Biochemist: The target is a cyclophilin-like domain-containing protein from Bacillota, and its binding site poses a mixed problem. Aromatic side chains (Y101, F104, Y131, W145, Y147) sit beside small or greasy residues (V107, G108, P109), with an acid, E105, and polar groups such as Q132, Q135 and N143 in between. A binder has to cover the greasy parts without leaving the polar ones unsatisfied. Here are the sequences, each numbered from its first residue.
Target: MKRTRSLLFITVFSLSVLLAGCSNSEQAESKPGSSASVQVEASSESQTTDSETIEEENSVMNMIVQVGGSTFTATLEENAAVNALVEMMERGPVTIQMSDYSGFEKVGPLGTSLPTSNSQTTTQAGDIVLYQGNQIVIFYGSNSWSYTRLGRIDDLTGWEEALGSGTVTVTFSLEA
Starting binder: DVDEKDIEKLETLISLYERKSEMLVQMIDNGAPEEKIEMVIKGIIKLYIEIYEQEIKILKQALQ

The predicted pose of the binder on its target:
Amino acid sequence: MKRTRSLLFITVFSLSVLLAGCSNSEQAESKPGSSASVQVEASSESQTTDSETIEEENSVMNMIVQVGGSTFTATLEENAAVNALVEMMERGPVTIQMSDYSGFEKVGPLGTSLPTSNSQTTTQAGDIVLYQGNQIVIFYGSNSWSYTRLGRIDDLTGWEEALGSGTVTVTFSLEA
Amino acid sequence: DVDEKDIEKLETLISLYERKSEMLVQMIDNGAPEEKIEMVIKGIIKLYIEIYEQEIKILKQALQ
């Protein structure tokens, strides 16, 4: 059953990819966000100062990102995707082989799907996001797309050099 | 026999191709720098080649 559907999908996709590439029919402006994504008015809290609350019971989570021989620290967001990612990292480091197709990001499969809270996001160097629930994207440049934010590298010194060009193996963990 | 991991890889490549294709349209419409547009185009070409190679691999498995 799955194999039959997969074969049919492959055949149809090959034909569609050829036609889509030629026809400028990439009116793929059919952004799905057709519904009211106005779920939030509270975009006002880009407040820089973290509140070192009186009691550090729920301290901000950090993530270690190792690339080649370099180690970086990222500050994690607070959302359901991050909670699930932390649970994965609690069981052991998460190692992803990440590809680079466009010269501003590395992307690789997580191997599972996480809950998403997608929103239109303009990324910066150091941003770490989730795409389609199952792909991690780390940035050393910028683009605008629908992502779920996961975190951001704290110190970008040496970040782009460590990522290099081409495919790179990246390890995500809670401790070094 | 077709290996499910190879099907999963193909699905991931197709997803990336779709994202880069939509991204390219938006970048052109928004007047992104030509240099960045060219990089995305090259990335799309690389993805297209990888998709074909993966499809061939899967089709060969299906003939077994």

Structural biologist: The binder is a 64-residue minibinder whose two main helices I'll call helix 1 and helix 2. Every structure here is a model, and each change in binding was predicted, not measured. For the starting binder, the modelling doesn't settle on a trustworthy pose, so we begin without a reliable contact map.

Biochemist: I wonder if you could help me understand the effect of E4M/L13E/I14L/V25E, all on helix 1, on how well the binder recognises the target.

Structural biologist: Recognition is predicted to suffer, so the starting binder remains the running best. Neither version has a dependable pose, so contacts can't explain the drop. L13E and V25E do replace greasy side chains with charged ones, which may be unhelpful, but four substitutions arrive together and none can be singled out.

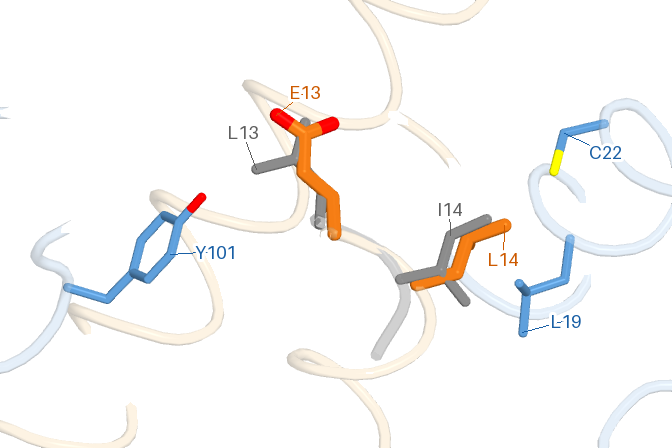
I14L and L13E, with the old binder laid onto the new pose and target residues L19, C22 and Y101 drawn; old side chains are gray, new ones orange and the target blue. The close-ups each come from a single predicted structure, whose polar contacts are dashed; some don't hold up in repeat predictions, and the text doesn't count them.

Biochemist: Could I trouble you to assess whether T12F, on helix 1, turns this binder into a better or a worse binder?

Structural biologist: A better binder, by prediction, and it becomes the running best. T12 had no reliable contacts to compare. F12 now has a defined place, against the target's V107, G108, P109 and Q135. The likely reason is size and greasiness: a phenylalanine can cover this largely nonpolar patch far more fully than a small, polar threonine. As the only substitution, it earns the credit.

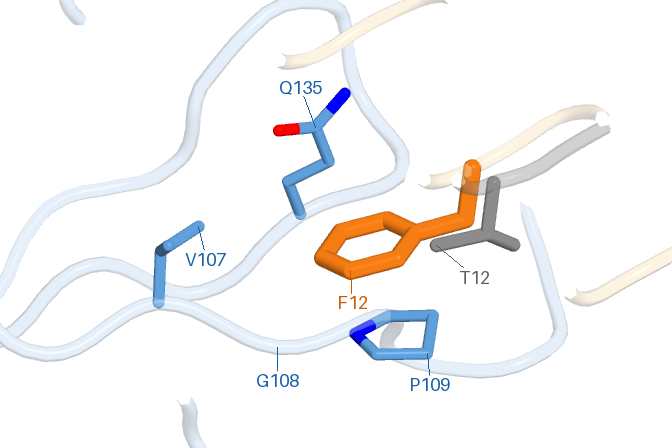
T12F, with target residues V107, G108, P109 and Q135 drawn.

Biochemist: Would you expect I7M/F12L/Y48F/L59F to loosen this binder's hold on the target? The first two are on helix 1, the others on helix 2.

Structural biologist: Yes, the hold is predicted to loosen, and the T12F binder stays the running best. F12 covered V107, G108, P109 and Q135 of the target; L12 keeps only P109 and Q135. Y48 gives up its packing on the target's L18 for a marginal touch at S14, and position 59 loses its contact with the target's I10. Lost nonpolar cover is a plausible cause, though the four changes can't be separated.

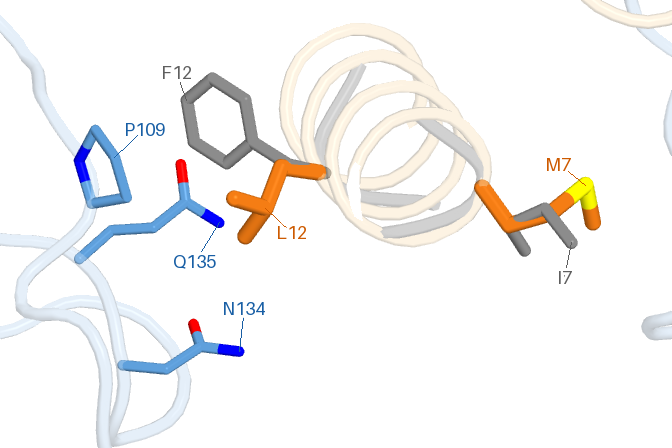
F12L and I7M, with the old binder laid onto the new pose and target residues P109, N134 and Q135 drawn.

Biochemist: I wonder if you could help me understand the effect of R19K/K42E, on helix 1 and helix 2 respectively, on how well the binder recognises the target.

Structural biologist: Recognition is predicted to improve, and this pair is carried forward. The contacts don't really say why. R19 made a salt bridge with the target's E105, packed on Y131 and W145, and hydrogen-bonded to Y147. K19 keeps the hydrogen bond and both packing contacts and adds packing on Y147, but the salt bridge is missing from this model. Position 42 touches nothing before or after, and the whole pose shifts, so the credit stays shared.

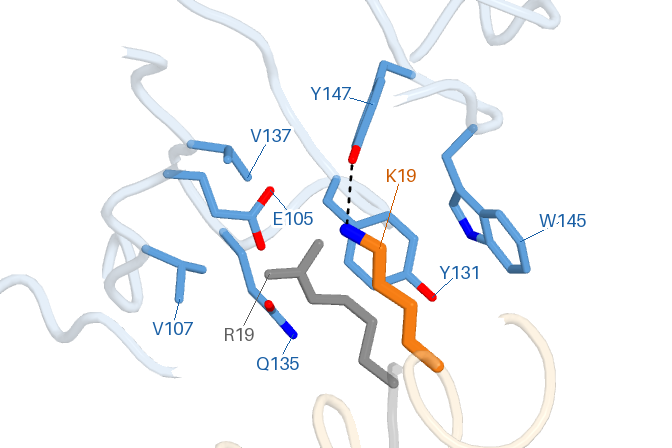
R19K, with target residues E105, V107, Y131, Q135, V137, W145 and Y147 drawn.

Biochemist: Could I trouble you to assess whether L47T, on helix 2, turns this binder into a better or a worse binder?

Structural biologist: A much worse binder, by prediction, so the running best is unchanged. L47 packs on the target's Y101, while the T47 version has no dependable pose at all. Threonine is smaller and more polar, so it probably makes a poorer partner for that aromatic ring.

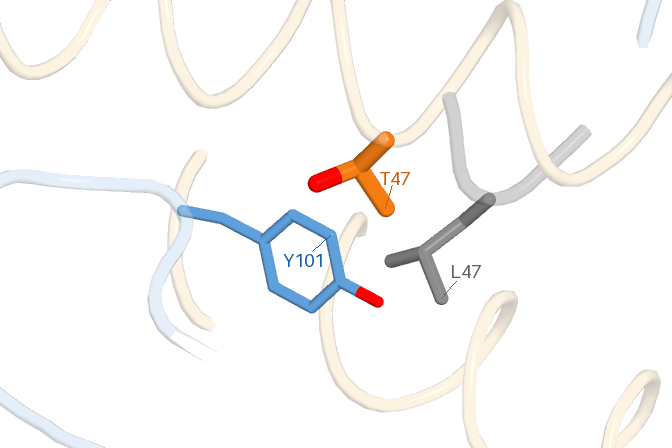
L47T, with target residue Y101 drawn.

Biochemist: Would you expect F12Y/L13F/K20R/E34M to loosen this binder's hold on the target? Position 34 is on helix 2, the rest on helix 1.

Structural biologist: Yes, and by a wide margin in the predictions; the running best stays. The reliable pose disappears. Before, F12 filled the V107, G108, P109 and Q135 patch, and K20 reached the target's S102 and E105 through a hydrogen bond and a salt bridge. Y12 adds a polar hydroxyl to a ring that sat on a mostly nonpolar patch, which may hurt, but this combination can't prove it.

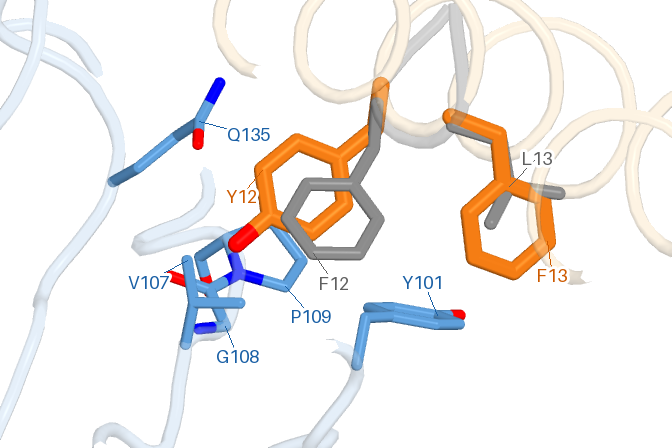
F12Y and L13F, with the variant laid onto the earlier design's pose and target residues Y101, V107, G108, P109 and Q135 drawn.

Biochemist: I wonder if you could help me understand the effect of F12L/E50R, one on each helix, on how well the binder recognises the target.

Structural biologist: Recognition is predicted to suffer badly, and the candidate is set aside. Again no trustworthy pose remains. F12 had its usual four-residue patch, and E50 both hydrogen-bonded to and packed on the target's Y101. The pair trades an aromatic ring for a smaller side chain and reverses a charge; either could contribute, and nothing here separates them.

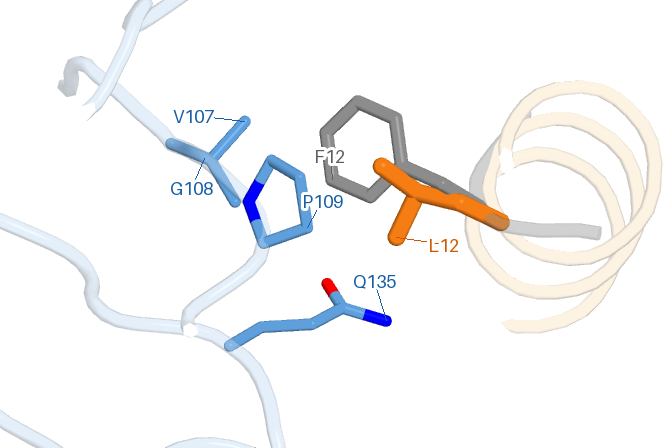
F12L, with the variant laid onto the earlier design's pose and target residues V107, G108, P109 and Q135 drawn.

Biochemist: Could I trouble you to assess whether E22Y, on helix 1, turns this binder into a better or a worse binder?

Structural biologist: A worse binder, by prediction, so E22 stays. Both E22 and Y22 pack on the target's W145, so that contact isn't the difference. The pose shifts: M23 gains the target's F104, while Q26 loses W145. Perhaps the bulkier tyrosine crowds its neighbours, but the contacts leave the cause open.

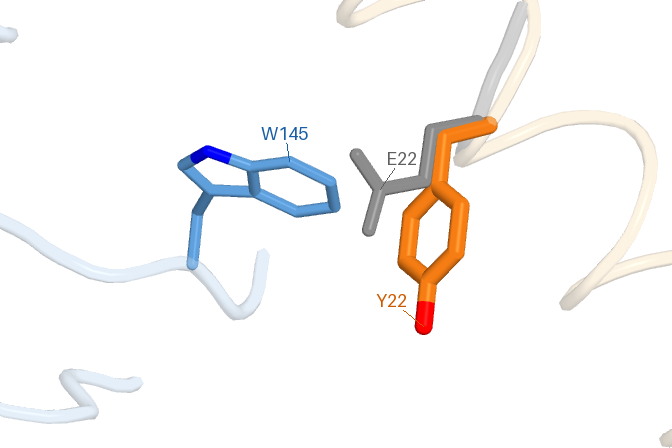
E22Y, with target residue W145 drawn.

Biochemist: Would you expect K20Y, on helix 1, to loosen this binder's hold on the target?

Structural biologist: No, it is predicted to tighten it greatly, and Y20 joins the running best. K20 made a hydrogen bond to the target's S102 and a salt bridge with E105. Y20 gives up the salt bridge but still hydrogen-bonds to E105, and it packs on Y101, S102 and E105. An aromatic side chain that also carries a hydroxyl probably suits this mixed spot. In the shifted pose, M23 also reaches F104 and K46 reaches Y101.

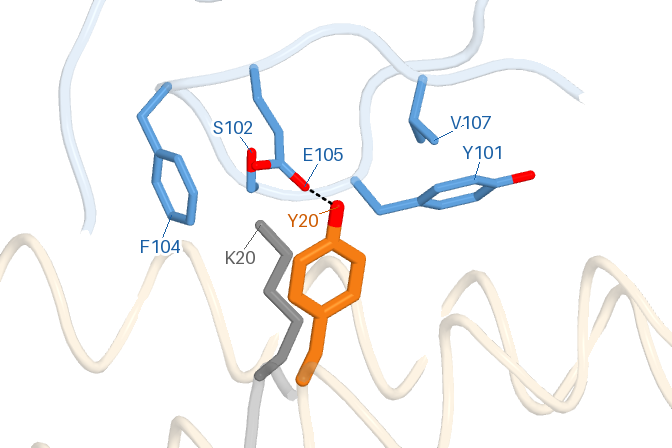
K20Y, with target residues Y101, S102, F104, E105 and V107 drawn.

Biochemist: I wonder if you could help me understand the effect of F12Q/I41L/G43Q/Y48L, the first on helix 1 and the others on helix 2, on how well the binder recognises the target.

Structural biologist: Recognition is predicted to suffer severely, and the running best holds. Q12 keeps only Q135 of F12's four target partners. L41 gains the target's L7 and L8, and Q43 packs on Y101, yet those additions don't rescue the candidate. Losing nonpolar cover at position 12 is a reasonable suspect, though Y48L also drops a contact with the target's L18.

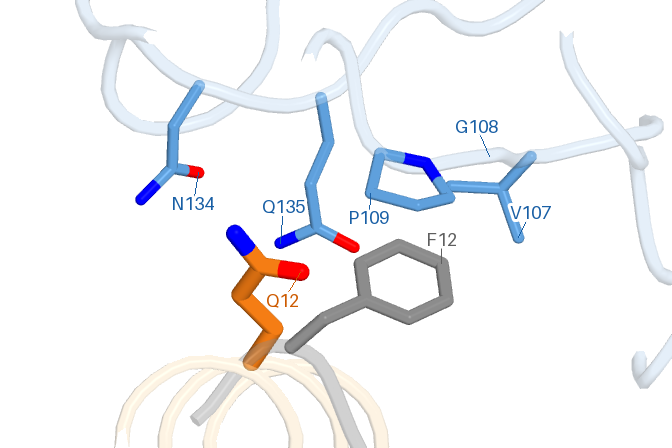
F12Q, with target residues V107, G108, P109, N134 and Q135 drawn.

Biochemist: Could I trouble you to assess whether L47R, on helix 2, turns this binder into a better or a worse binder?

Structural biologist: A far worse binder, by prediction; L47 is retained. The packing on the target's Y101 gives way to a model with no reliable pose. A long, charged side chain is probably a poor replacement for a greasy one here.

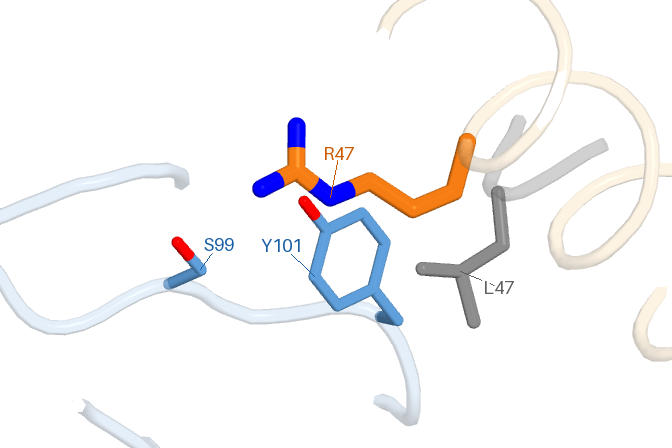
L47R, with the variant laid onto the earlier design's pose and target residues S99 and Y101 drawn.

Biochemist: Would you expect Y52H, on helix 2, to loosen this binder's hold on the target?

Structural biologist: No, the predicted hold is about the same, and the running best keeps Y52. That tyrosine has no steady contact with the target, and H52 makes only a marginal one with V17. With so little at stake there, a neutral result is unsurprising.

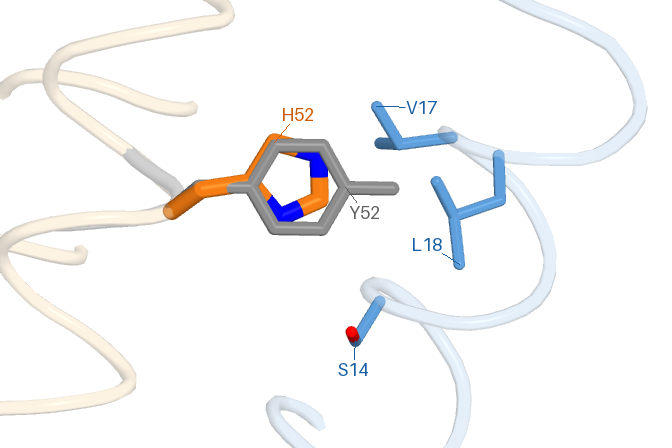
Y52H, with the old binder laid onto the new pose and target residues S14, V17 and L18 drawn.

Biochemist: I wonder if you could help me understand the effect of F12S/K46G/L47I/E50Q, the first on helix 1 and the rest on helix 2, on how well the binder recognises the target.

Structural biologist: Recognition is predicted to suffer heavily, and nothing is carried forward. S12 merely grazes the target's N134 and Q135, and G46 loses the packing on Y101. By contrast, I47 still packs on Y101, and Q50 keeps both its packing and its hydrogen bond there. The small side chains at 12 and 46 are therefore the likelier culprits, though that is inference from a combined change.

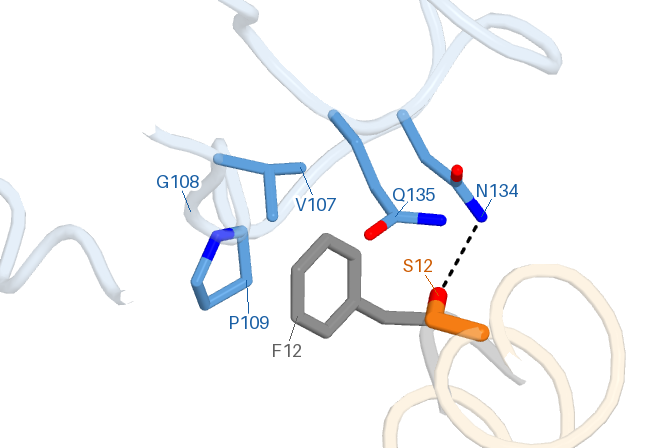
F12S, with target residues V107, G108, P109, N134 and Q135 drawn.

Biochemist: Could I trouble you to assess whether F12N/S15D/S21K/Q26E, all on helix 1, turns this binder into a better or a worse binder?

Structural biologist: A worse binder, by prediction, so the running best stands. N12 gains a hydrogen bond to the target's N134 but packs only on Q135. S15 had hydrogen bonds to Q132 and Q135; at D15 only a backbone hydrogen bond to Y131 remains. Position 26 loses W145. A polar gain at position 12 may not repay the lost nonpolar cover, but the blame is shared among four changes.

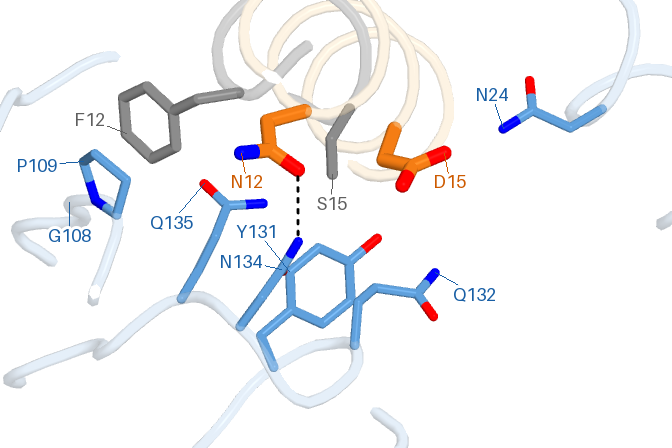
F12N and S15D, with target residues N24, G108, P109, Y131, Q132, N134 and Q135 drawn.

Biochemist: Would you expect Y48F, on helix 2, to loosen this binder's hold on the target?

Structural biologist: No, the hold is predicted to be essentially unchanged, and Y48 stays. Y48 packs on the target's S14 and L18, whereas F48 only brushes V17 in a shifted pose. Those contacts apparently matter little, and neither does the hydroxyl.

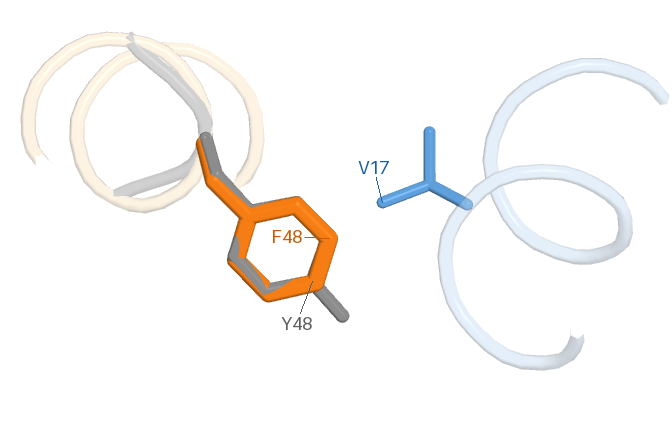
Y48F, with the old binder laid onto the new pose and target residue V17 drawn.

Biochemist: I wonder if you could help me understand the effect of E22N, on helix 1, on how well the binder recognises the target.

Structural biologist: Recognition is predicted to look much the same, so E22 is kept. Both side chains pack on the target's W145, which suggests that a negative charge isn't essential at this position.

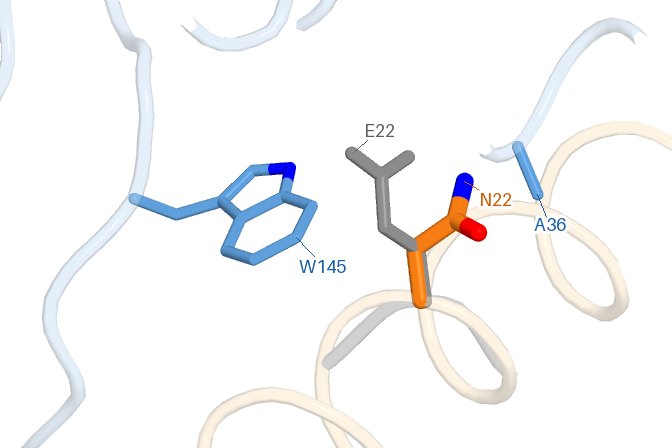
E22N, with the old binder laid onto the new pose and target residues A36 and W145 drawn.

Biochemist: Could I trouble you to assess whether K9Y/M23I/A32E/I44V turns this binder into a better or a worse binder? Positions 9 and 23 are on helix 1, 32 is in the loop and 44 is on helix 2.

Structural biologist: A better binder, by prediction, and all four substitutions enter the running best. Y9 packs on the target's P109, which K9 didn't touch. I23 keeps F104 and W145 but lets go of N143. E32 makes no steady contact, and V44 only skims Y101. Elsewhere V40 gains S102 while Q26 loses W145. The new aromatic contact at P109 may help, but the set can't be divided.

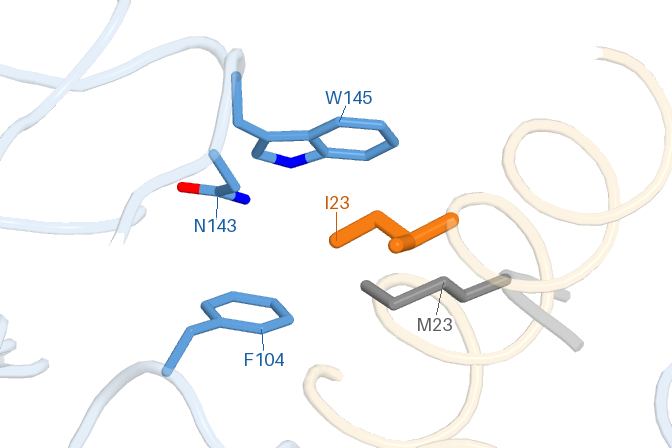
M23I, with target residues F104, N143 and W145 drawn.

Biochemist: Would you expect Y20H/L47I, on helix 1 and helix 2, to loosen this binder's hold on the target?

Structural biologist: Yes, it is predicted to loosen, and the running best is unchanged. H20 hydrogen-bonds to the target's S102 and E105 and packs on F104, but it loses Y20's packing on Y101. I47 still packs on Y101. The smaller ring at position 20 may give poorer cover, though L47I could also contribute.

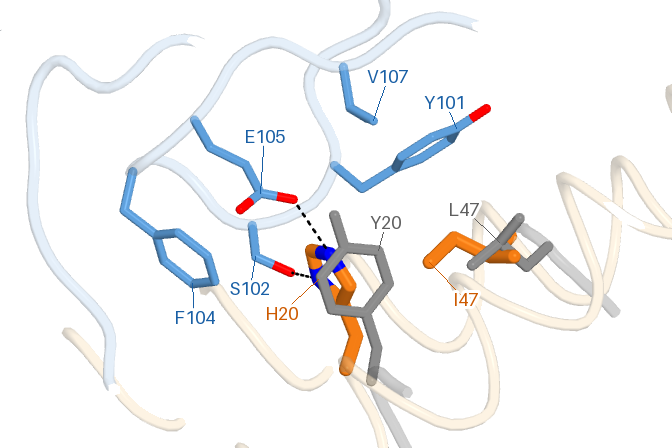
Y20H and L47I, with target residues Y101, S102, F104, E105 and V107 drawn.

Biochemist: So which binder stands at the end?

Structural biologist: The one carrying K9Y, T12F, R19K, K20Y, M23I, A32E, K42E and I44V. It is predicted to bind far better than the starting design, and its modelled interface is confident, with K19 now shown in a salt bridge with the target's E105. Whether it binds in reality is unknown.
Final binder: DVDEKDIEYLEFLISLYEKYSEILVQMIDNGEPEEKIEMVIEGVIKLYIEIYEQEIKILKQALQ

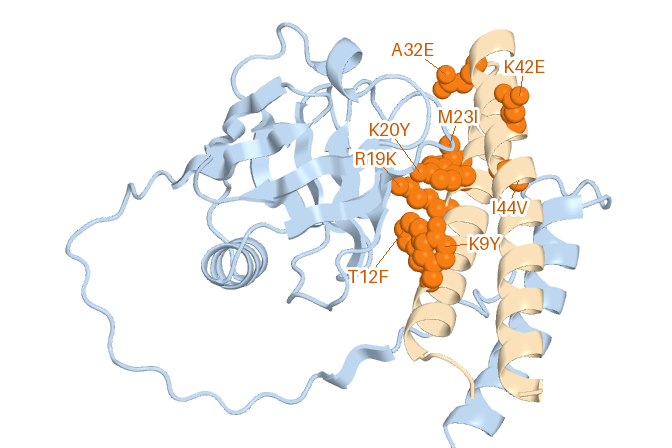
The whole final complex, with the target pale blue, the binder pale orange and the side chains that differ from the start as orange spheres.

Biochemist: What, then, does this target want from a binder?

Structural biologist: The predictions favor a large, greasy aromatic at position 12, against the target's V107, G108, P109 and Q135. T12F shows this alone; leucine, tyrosine, glutamine, serine and asparagine all appear in losing candidates, though always with company. Position 20 favors tyrosine, which combines packing on Y101 with a hydrogen bond to E105. Position 47 needs a greasy side chain against Y101: threonine and arginine each fail alone, while isoleucine keeps the contact but appears only in losing combinations.

Around these, K19 serves E105 and the aromatic cluster of Y131, W145 and Y147, and Y9 covers P109, but both came in with other changes. E50 contacts Y101, and reversing its charge looks risky, though that was tried only alongside F12L. Position 22 accepts glutamate or asparagine but not tyrosine, and Y48F and Y52H change little. Above all, avoid small or polar side chains at position 12 and polar or charged ones at position 47.